# Side-chain changes in a minibinder against a Legionella secreted endonuclease

The binder covered a largely helical surface of a secreted endonuclease from Legionella, where hydrophobic side chains lay among polar ones. All structures and binding outcomes here were computed, and none was measured.

Target sequence: MKRHLIISLLALIMTACAVKDKQYYQAHPEELQKALMGCPNQSPRYVSCSQLKSIALTFNELASQLQANPQKFGNKILELQQQIAQKKEQLKNNPENKQEIQDALQKKQQELTDRLIMVKLFESPAR

Starting binder, 63 residues: MSEEEFEATSERVIREAEREGLSLEEALRRLRERIGSEPLSDDEQVMFFMTLMHIARYFRRNA

Structure prediction before any mutation:
Amino acid sequence: MKRHLIISLLALIMTACAVKDKQYYQAHPEELQKALMGCPNQSPRYVSCSQLKSIALTFNELASQLQANPQKFGNKILELQQQIAQKKEQLKNNPENKQEIQDALQKKQQELTDRLIMVKLFESPAR
Amino acid sequence: MSEEEFEATSERVIREAEREGLSLEEALRRLRERIGSEPLSDDEQVMFFMTLMHIARYFRRNA
């Protein structure tokens, strides 16, 4: 199979299989806001209004934590980055509990992403 | 707190930010003060998130 055909097929699969699931809205608060405006009458295809509300509650809690103690919030981000790096290094050794480490890695990456989004929301925009 | 009250609060905070030259961080702190310390229901939490995003969007548009 030609290299160009394989690359093109993978690109098409990624585009065609891209779904706006819970992780998408966790990473895109402006889209989360828009989707919540449709609740309870309409929800996105792959996410319920209950799931959308849960994400909003998480962002509200993170906003409260950031406002209460910015230094502690920043320290948590650094801790998550270190934990992510450590789990990625563990996976290089093909461990027996590989799936458990991968699941924990994905969770830590989501926790980091949520916090980085909240920091961006609180930053003063450039004028 | 009702949807109308959250909307009115967001408009008030935006007007204060314009009048007083508040930063985004100061405006969001003012929002939290006006909502108070009482626990919010899940529906009120959603409205609080919508209000937070509305204020943040205002600052990005007027930057």
């Amino acid at each position: 199979m030609k290299r160009h055909l394989i690359i093109s097929l993978l690109a098409l699969i990624m585009t065609a299989c891209a779904v706006k699931d819970k992780q998408y809205y966790q990473a895109h608060p402006e889209e989360l806001q828009k989707a919540l405006m449709g609740c309870p009458n309409q929800s996105p295809r792959y996410v319920s209004c209950s799931q959308l509300k849960s994400i909003a509650l998480t962002f509200n809690e993170l906003a409260s934590q950031l406002q209460a103690n910015p230094q502690k919030f920043g320290n948590k981000i650094l801790e998550l980055q270190q934990q992510i790096a450590q789990k990625k290094e563990q996976l290089k050794n093909n461990p027996e509990n590989k799936q458990e480490i991968q699941d924990a890695l994905q969770k830590k990456q989501q926790e980091l992403t949520d916090r980085l989004i909240m920091v961006k929301l609180f930053e003063s925009p450039a004028r | 707190m009702s949807e109308e009250e959250f909307e009115a609060t967001s408009e008030r905070v935006i007007r204060e930010a314009e009048r007083e030259g508040l930063s985004l961080e100061e405006a969001l702190r003012r929002l939290r003060e006006r909502i108070g310390s009482e626990p919010l229901s899940d529906d009120e939490q959603v409205m609080f998130f919508m209000t937070l995003m509305h204020i943040a969007r205002y600052f990005r548009r007027n930057a």

The binder's third helix lay across target residues P29 to M37 and K53 to N60, while its second helix reached target Q67 and F122. Each mutant was built on the best design so far, called the baseline, and compared with it. Residues belong to the binder unless labelled as the target's.

## 1. F49A

For F49A, the predicted binding verdict was unfavorable. F49, in the third helix, had packed against target L32, Q33, L36, A56 and F59. Of these, alanine reached just A56, adding a backbone hydrogen bond to target N60. A methyl group probably left this mostly hydrophobic patch underfilled.

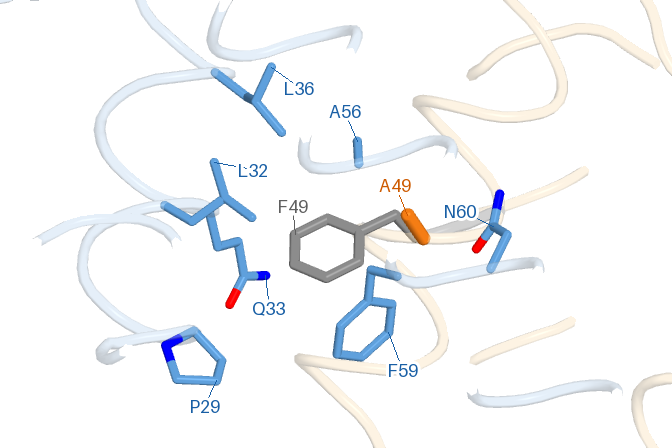
F49A near target L32, L36, A56 and F59, with the old side chain gray, the new one orange and target residues blue. The close-ups each come from a single predicted structure, whose polar contacts are dashed; only those that persist from model to model count as bonds in the text.

## 2. R60L

Judged against the baseline, R60L had a looser predicted hold on the target. Late in the third helix, arginine had grazed target K120 and L121. Leucine brushed L121, and M53 lost its packing there. Such light contacts did not clearly explain the decline.

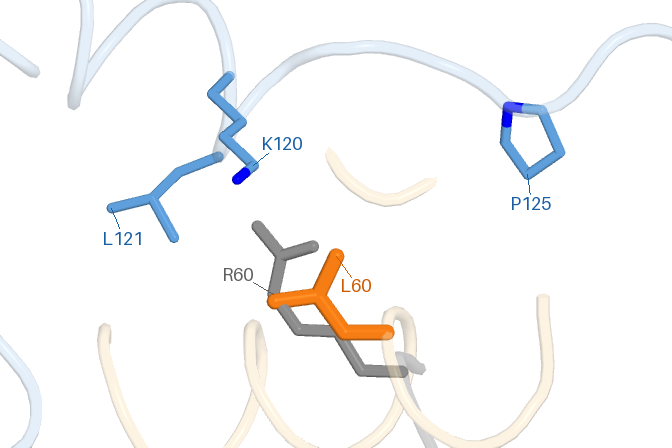
R60L near target K120, L121 and P125.

## 3. F49H/M53L

F49H/M53L was predicted to make a much poorer binder. No reliable bound arrangement emerged. F49 had filled the hydrophobic patch, and M53, a helical turn away, had rested on target P29, E30, Q33 and L121. Polar histidine or branched leucine may have fitted badly, but their effects could not be separated.

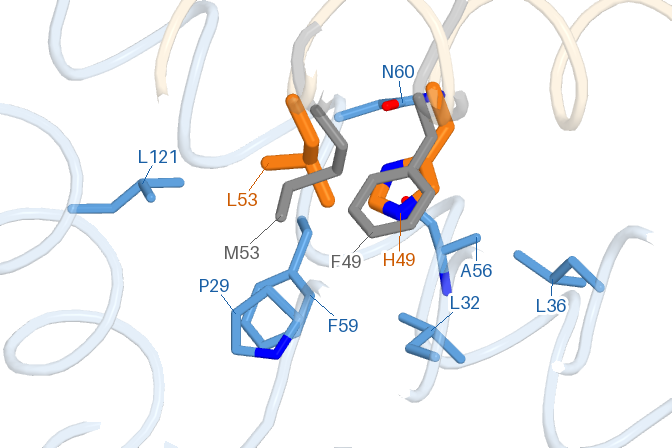
F49H/M53L near target P29, L32, L36, F59 and L121.

## 4. Q45K/H54T

Q45K/H54T appeared beneficial to predicted binding and became the baseline. Early in the third helix, lysine gave up glutamine's hydrogen bonds to target N60 but packed against target L57 and N60, as its long hydrocarbon stem allows. Threonine hydrogen-bonded to target Q33, which histidine had only grazed.

Elsewhere, R32 engaged target S64 and Q67, and F6 met target M37, while D43 lost its salt bridge to target K53. Neither change could be credited alone.

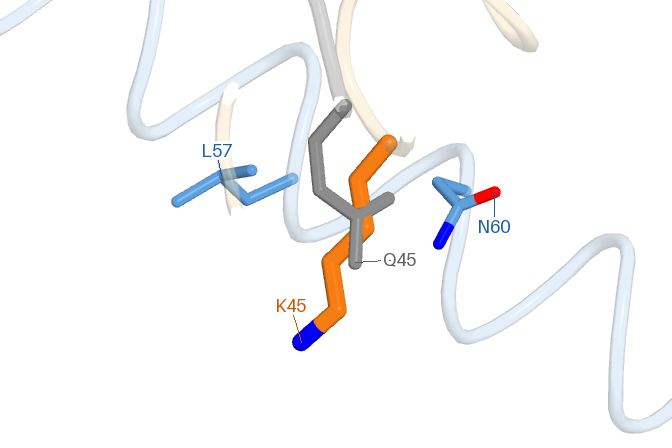
Q45K near target L57 and N60.

## 5. R32G

The computed verdict on R32G was unfavorable. From the second helix, arginine had hydrogen-bonded to target N60 and Q67 and leaned on target S64. Glycine made no lasting contact. Losing that reach probably mattered, and glycine may also have loosened the helix.

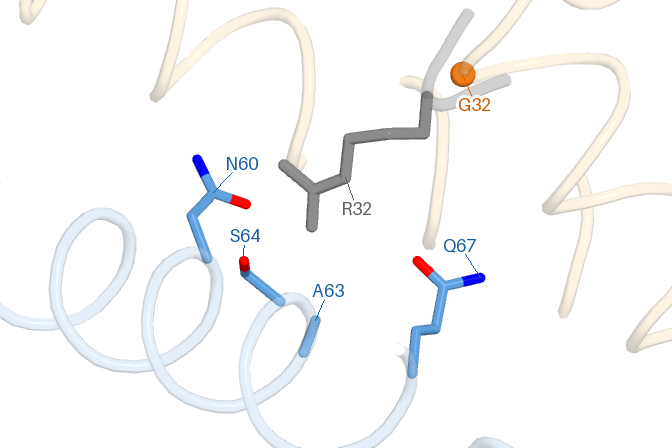
R32G near target N60, S64 and Q67.

## 6. N62H

The modelled hold of N62H was neither firmer nor looser than the baseline's. At the end of the third helix, asparagine had skimmed target R127, and histidine found no steady partner. This edge position seemed to contribute little.

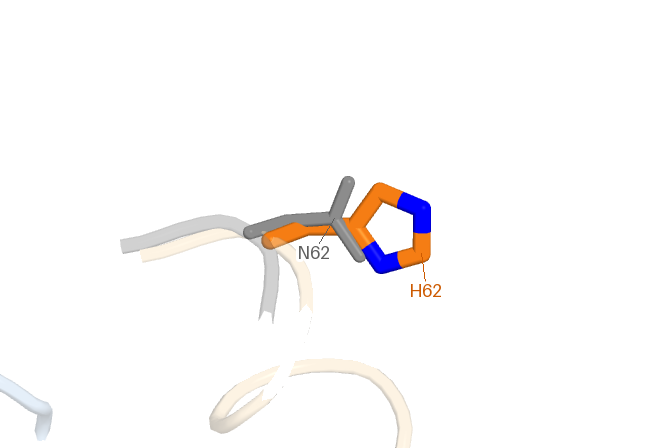
N62H, with no target residue close enough to be drawn.

## 7. L52F

L52F was predicted to leave binding about unchanged. Leucine, midway along the third helix, had packed on target F122, and the larger ring also reached target M118 and L121. However, L28 lost its backbone hydrogen bond to target Q67, so gains and losses may have cancelled.

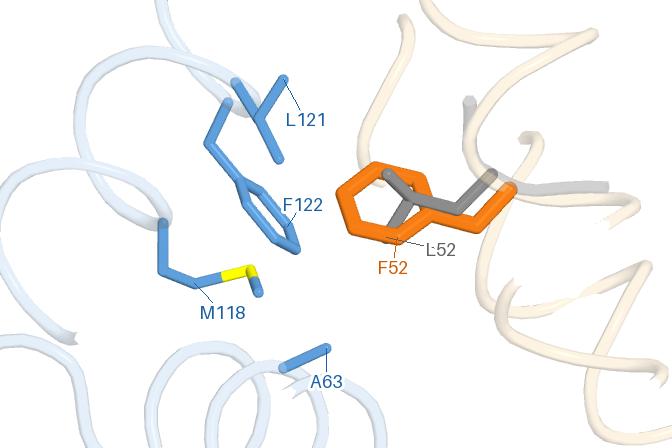
L52F near target M118, L121 and F122.

## 8. R32Y/R60K

R32Y/R60K appeared inconsequential for predicted binding. Tyrosine replaced arginine's hydrogen bonds with one to the backbone of target S64, and packed on target S64 and Q67. Lysine settled against target L121, which arginine had merely brushed. Tyrosine's size and hydroxyl plausibly let it stand in for R32.

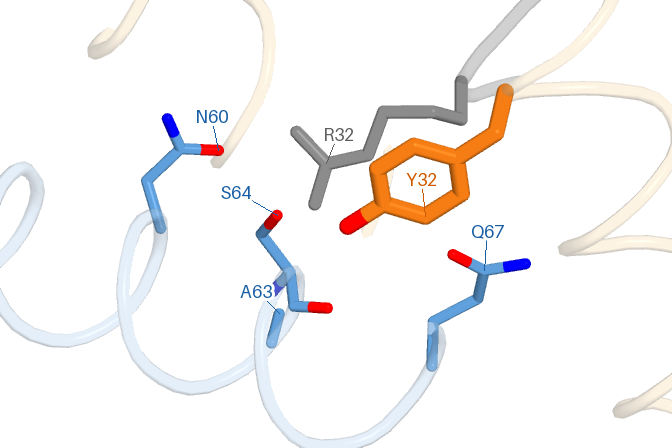
R32Y near target N60, S64 and Q67.

## 9. M53Y

For M53Y, the modelled verdict was strongly unfavorable. Tyrosine kept methionine's partners, target P29, E30, Q33 and L121, and added a hydrogen bond to the E30 backbone. Yet L28 and R29 lost their hydrogen bonds to target Q67. The rigid ring may have shifted the binder, although similar losses occurred in the neutral R32Y/R60K mutant.

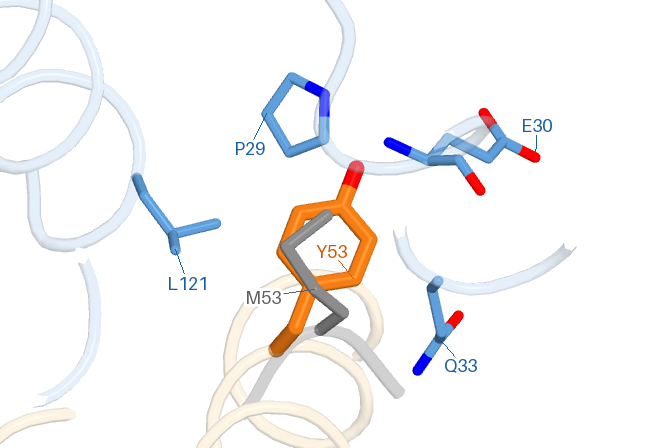
M53Y near target P29, E30, Q33 and L121.

## 10. R32Y/F48R

Against the baseline, R32Y/F48R held the target about as firmly in the prediction. Tyrosine kept a hydrogen bond to target N60 and packed along target N60, A63, S64 and Q67. In the third helix, R48 hydrogen-bonded to target N60, where phenylalanine had packed. In effect, the aromatic and the arginine traded places around this polar patch.

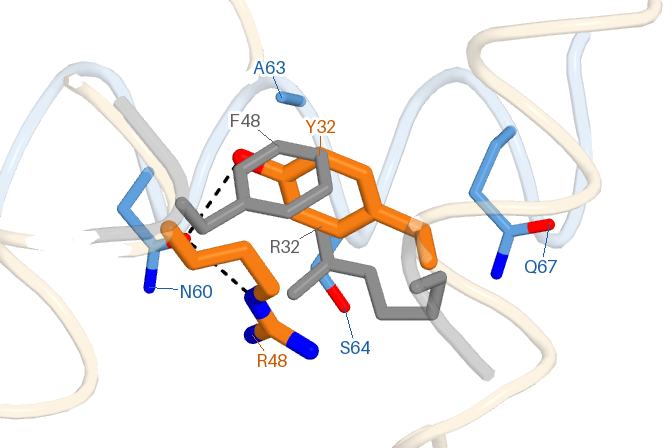
R32Y/F48R near target N60, A63, S64 and Q67.

## 11. F49A/R57K

F49A/R57K was predicted to leave the binder far poorer. Alanine again kept only target A56 from the ring's broad footprint. Further along the third helix, lysine lost arginine's hydrogen bond to target Q33 and just grazed target E30. F49A had already been unfavorable on the earlier baseline, so R57K's share was uncertain.

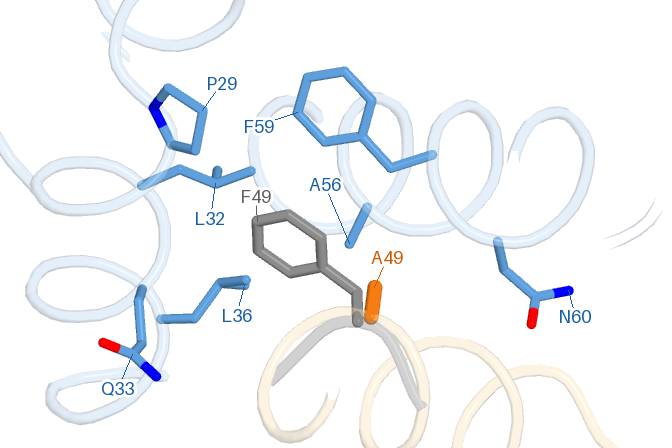
F49A near target L32, L36, A56 and F59.

## 12. F49Y/M50Q

F49Y/M50Q appeared highly detrimental to computed binding. Tyrosine preserved most of the ring's packing and hydrogen-bonded to the backbone of target P29. Glutamine retained a backbone hydrogen bond to target Q33 but lost methionine's packing on target Q33, L36 and M37. Both changes put polar groups on a greasy surface, and either could have been costly.

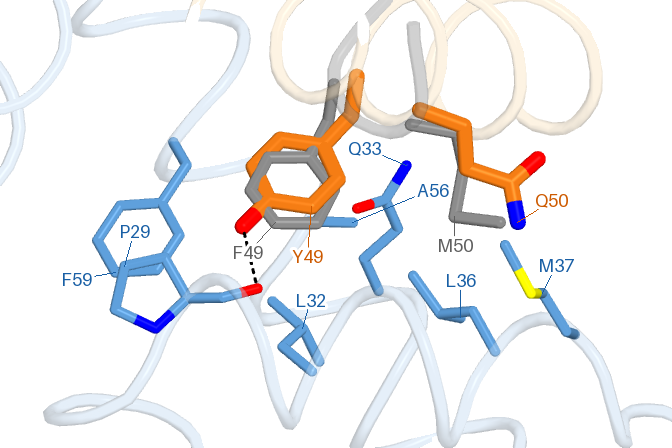
F49Y/M50Q near target P29, Q33, L36 and M37.

## 13. F48R

The predicted verdict on F48R alone was strongly unfavorable. The binder adopted a different pose, in which arginine had no stable target contact to replace phenylalanine's packing on target N60. The same change had been tolerated alongside R32Y, suggesting that this region needed an aromatic at one of the two positions, or that two nearby arginines repelled each other.

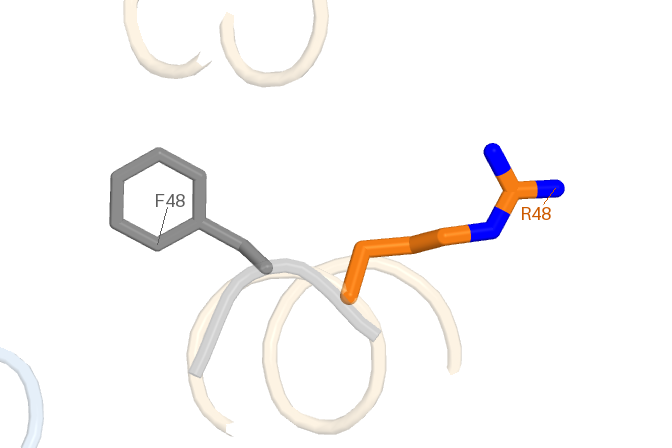
F48R, with the old binder laid onto the new pose and no target residue close enough to be drawn.

## 14. F48Y

F48Y had a predicted hold much like the baseline's. Tyrosine touched target N60 and Q67 only lightly, where phenylalanine had packed on N60. Keeping the ring may have been enough, even with lighter contact.

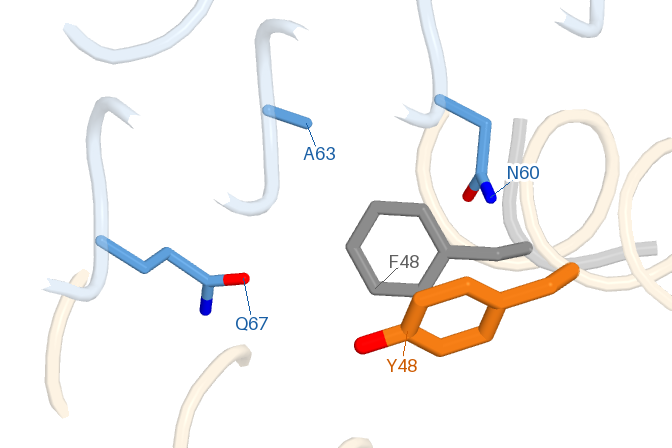
F48Y near target N60, A63 and Q67.

## 15. L28D/R57N

L28D/R57N was predicted to give a poorer binder. In the second helix, aspartate still hydrogen-bonded to target Q67 and packed on target F122, while asparagine preserved the hydrogen bond to target Q33. R29 and R32, however, lost their bonds to target Q67. A carboxylate beside the target's F122 ring may have been costly, but neither change was tested alone.

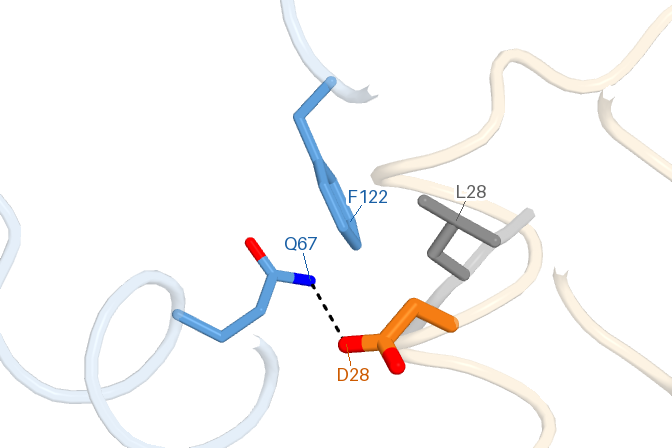
L28D near target Q67 and F122.

## 16. K45P

K45P appeared very detrimental to modelled binding. Proline still packed on target L57 and traded lysine's packing on target N60 for a backbone hydrogen bond. D42 lost contact with target L57, and L28 and R29 with the hydrogen-bonding groups of target Q67. Lacking an amide hydrogen, proline may have distorted the start of the third helix.

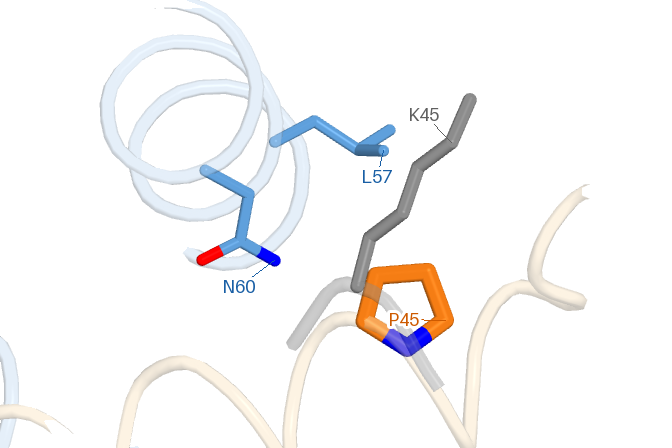
K45P near target L57 and N60.

## 17. R32I/L52Y

For R32I/L52Y, the computed verdict was strongly unfavorable. Isoleucine packed on target Q67 but could not replace arginine's hydrogen bonds. Tyrosine extended leucine's contact with target F122 to target M118 and L121, as the neutral L52F had. The missing polar group at position 32, a poorly accommodated hydroxyl at 52, or both could have been responsible.

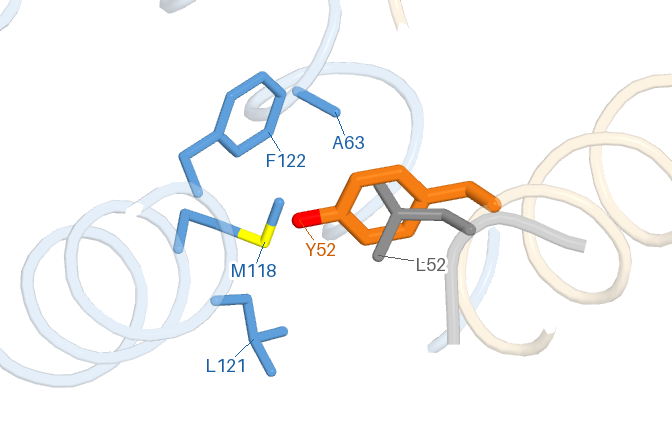
L52Y near target M118, L121 and F122.

## 18. L52I

Judged against the baseline, L52I had a firmer predicted hold and was carried forward. Leucine had packed on target F122, whereas isoleucine only brushed target A63, L121 and F122. Elsewhere, D43 regained its salt bridge to target K53, V46 reached target L57, and A56 met target L121, though F49 lost target P29 and Q33. The binder may have seated better, but those gains also appeared with M53Y, so contacts alone did not explain the improvement.

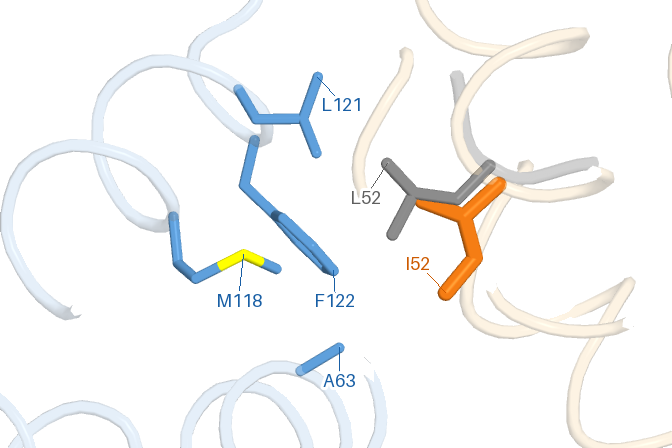
L52I near target A63, L121 and F122.

## What this target wants from a binder

The best design carried Q45K/H54T/L52I. It was predicted to bind far better than the starting design, with a confidently modelled interface.

Final binder: MSEEEFEATSERVIREAEREGLSLEEALRRLRERIGSEPLSDDEKVMFFMTIMTIARYFRRNA

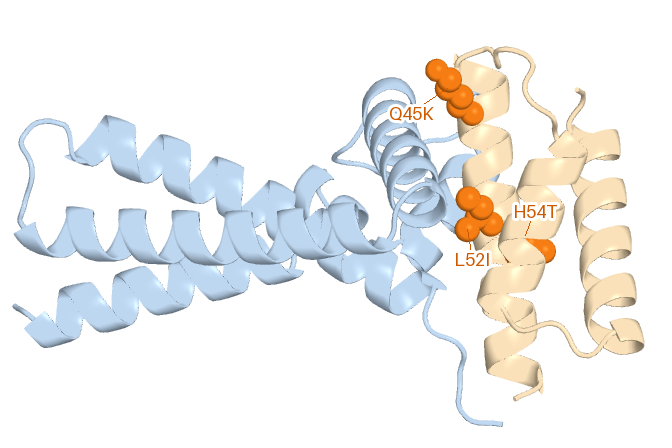
The final complex, with the target pale blue, the binder pale orange and side chains that differ from the start as orange spheres.

The predictions favored a hydrophobic core on the third helix: phenylalanine at 49 against target L32, L36, A56 and F59, methionine at 50 against target L36 and M37, and flexible methionine at 53 between target P29 and L121. At 52, isoleucine did better than leucine, while larger rings brought no gain.

Around that core, they favored lysine at 45 together with threonine at 54, the latter joining R57 in hydrogen bonding to target Q33. Near target N60, S64 and Q67, they favored a long hydrogen-bonding side chain at 32 and an aromatic at 48, with arginine tolerated at 48 when 32 was tyrosine. The final design also kept L24 and L28 against target F122, and D43 paired with target K53.

The predictions disfavored alanine at 49, tyrosine at 53, proline at 45, glycine at 32 and leucine at 60. Polar replacements at 28, 49 and 50 also fared poorly, though they were only tested in pairs. Extra contacts alone were no assurance of better predicted binding.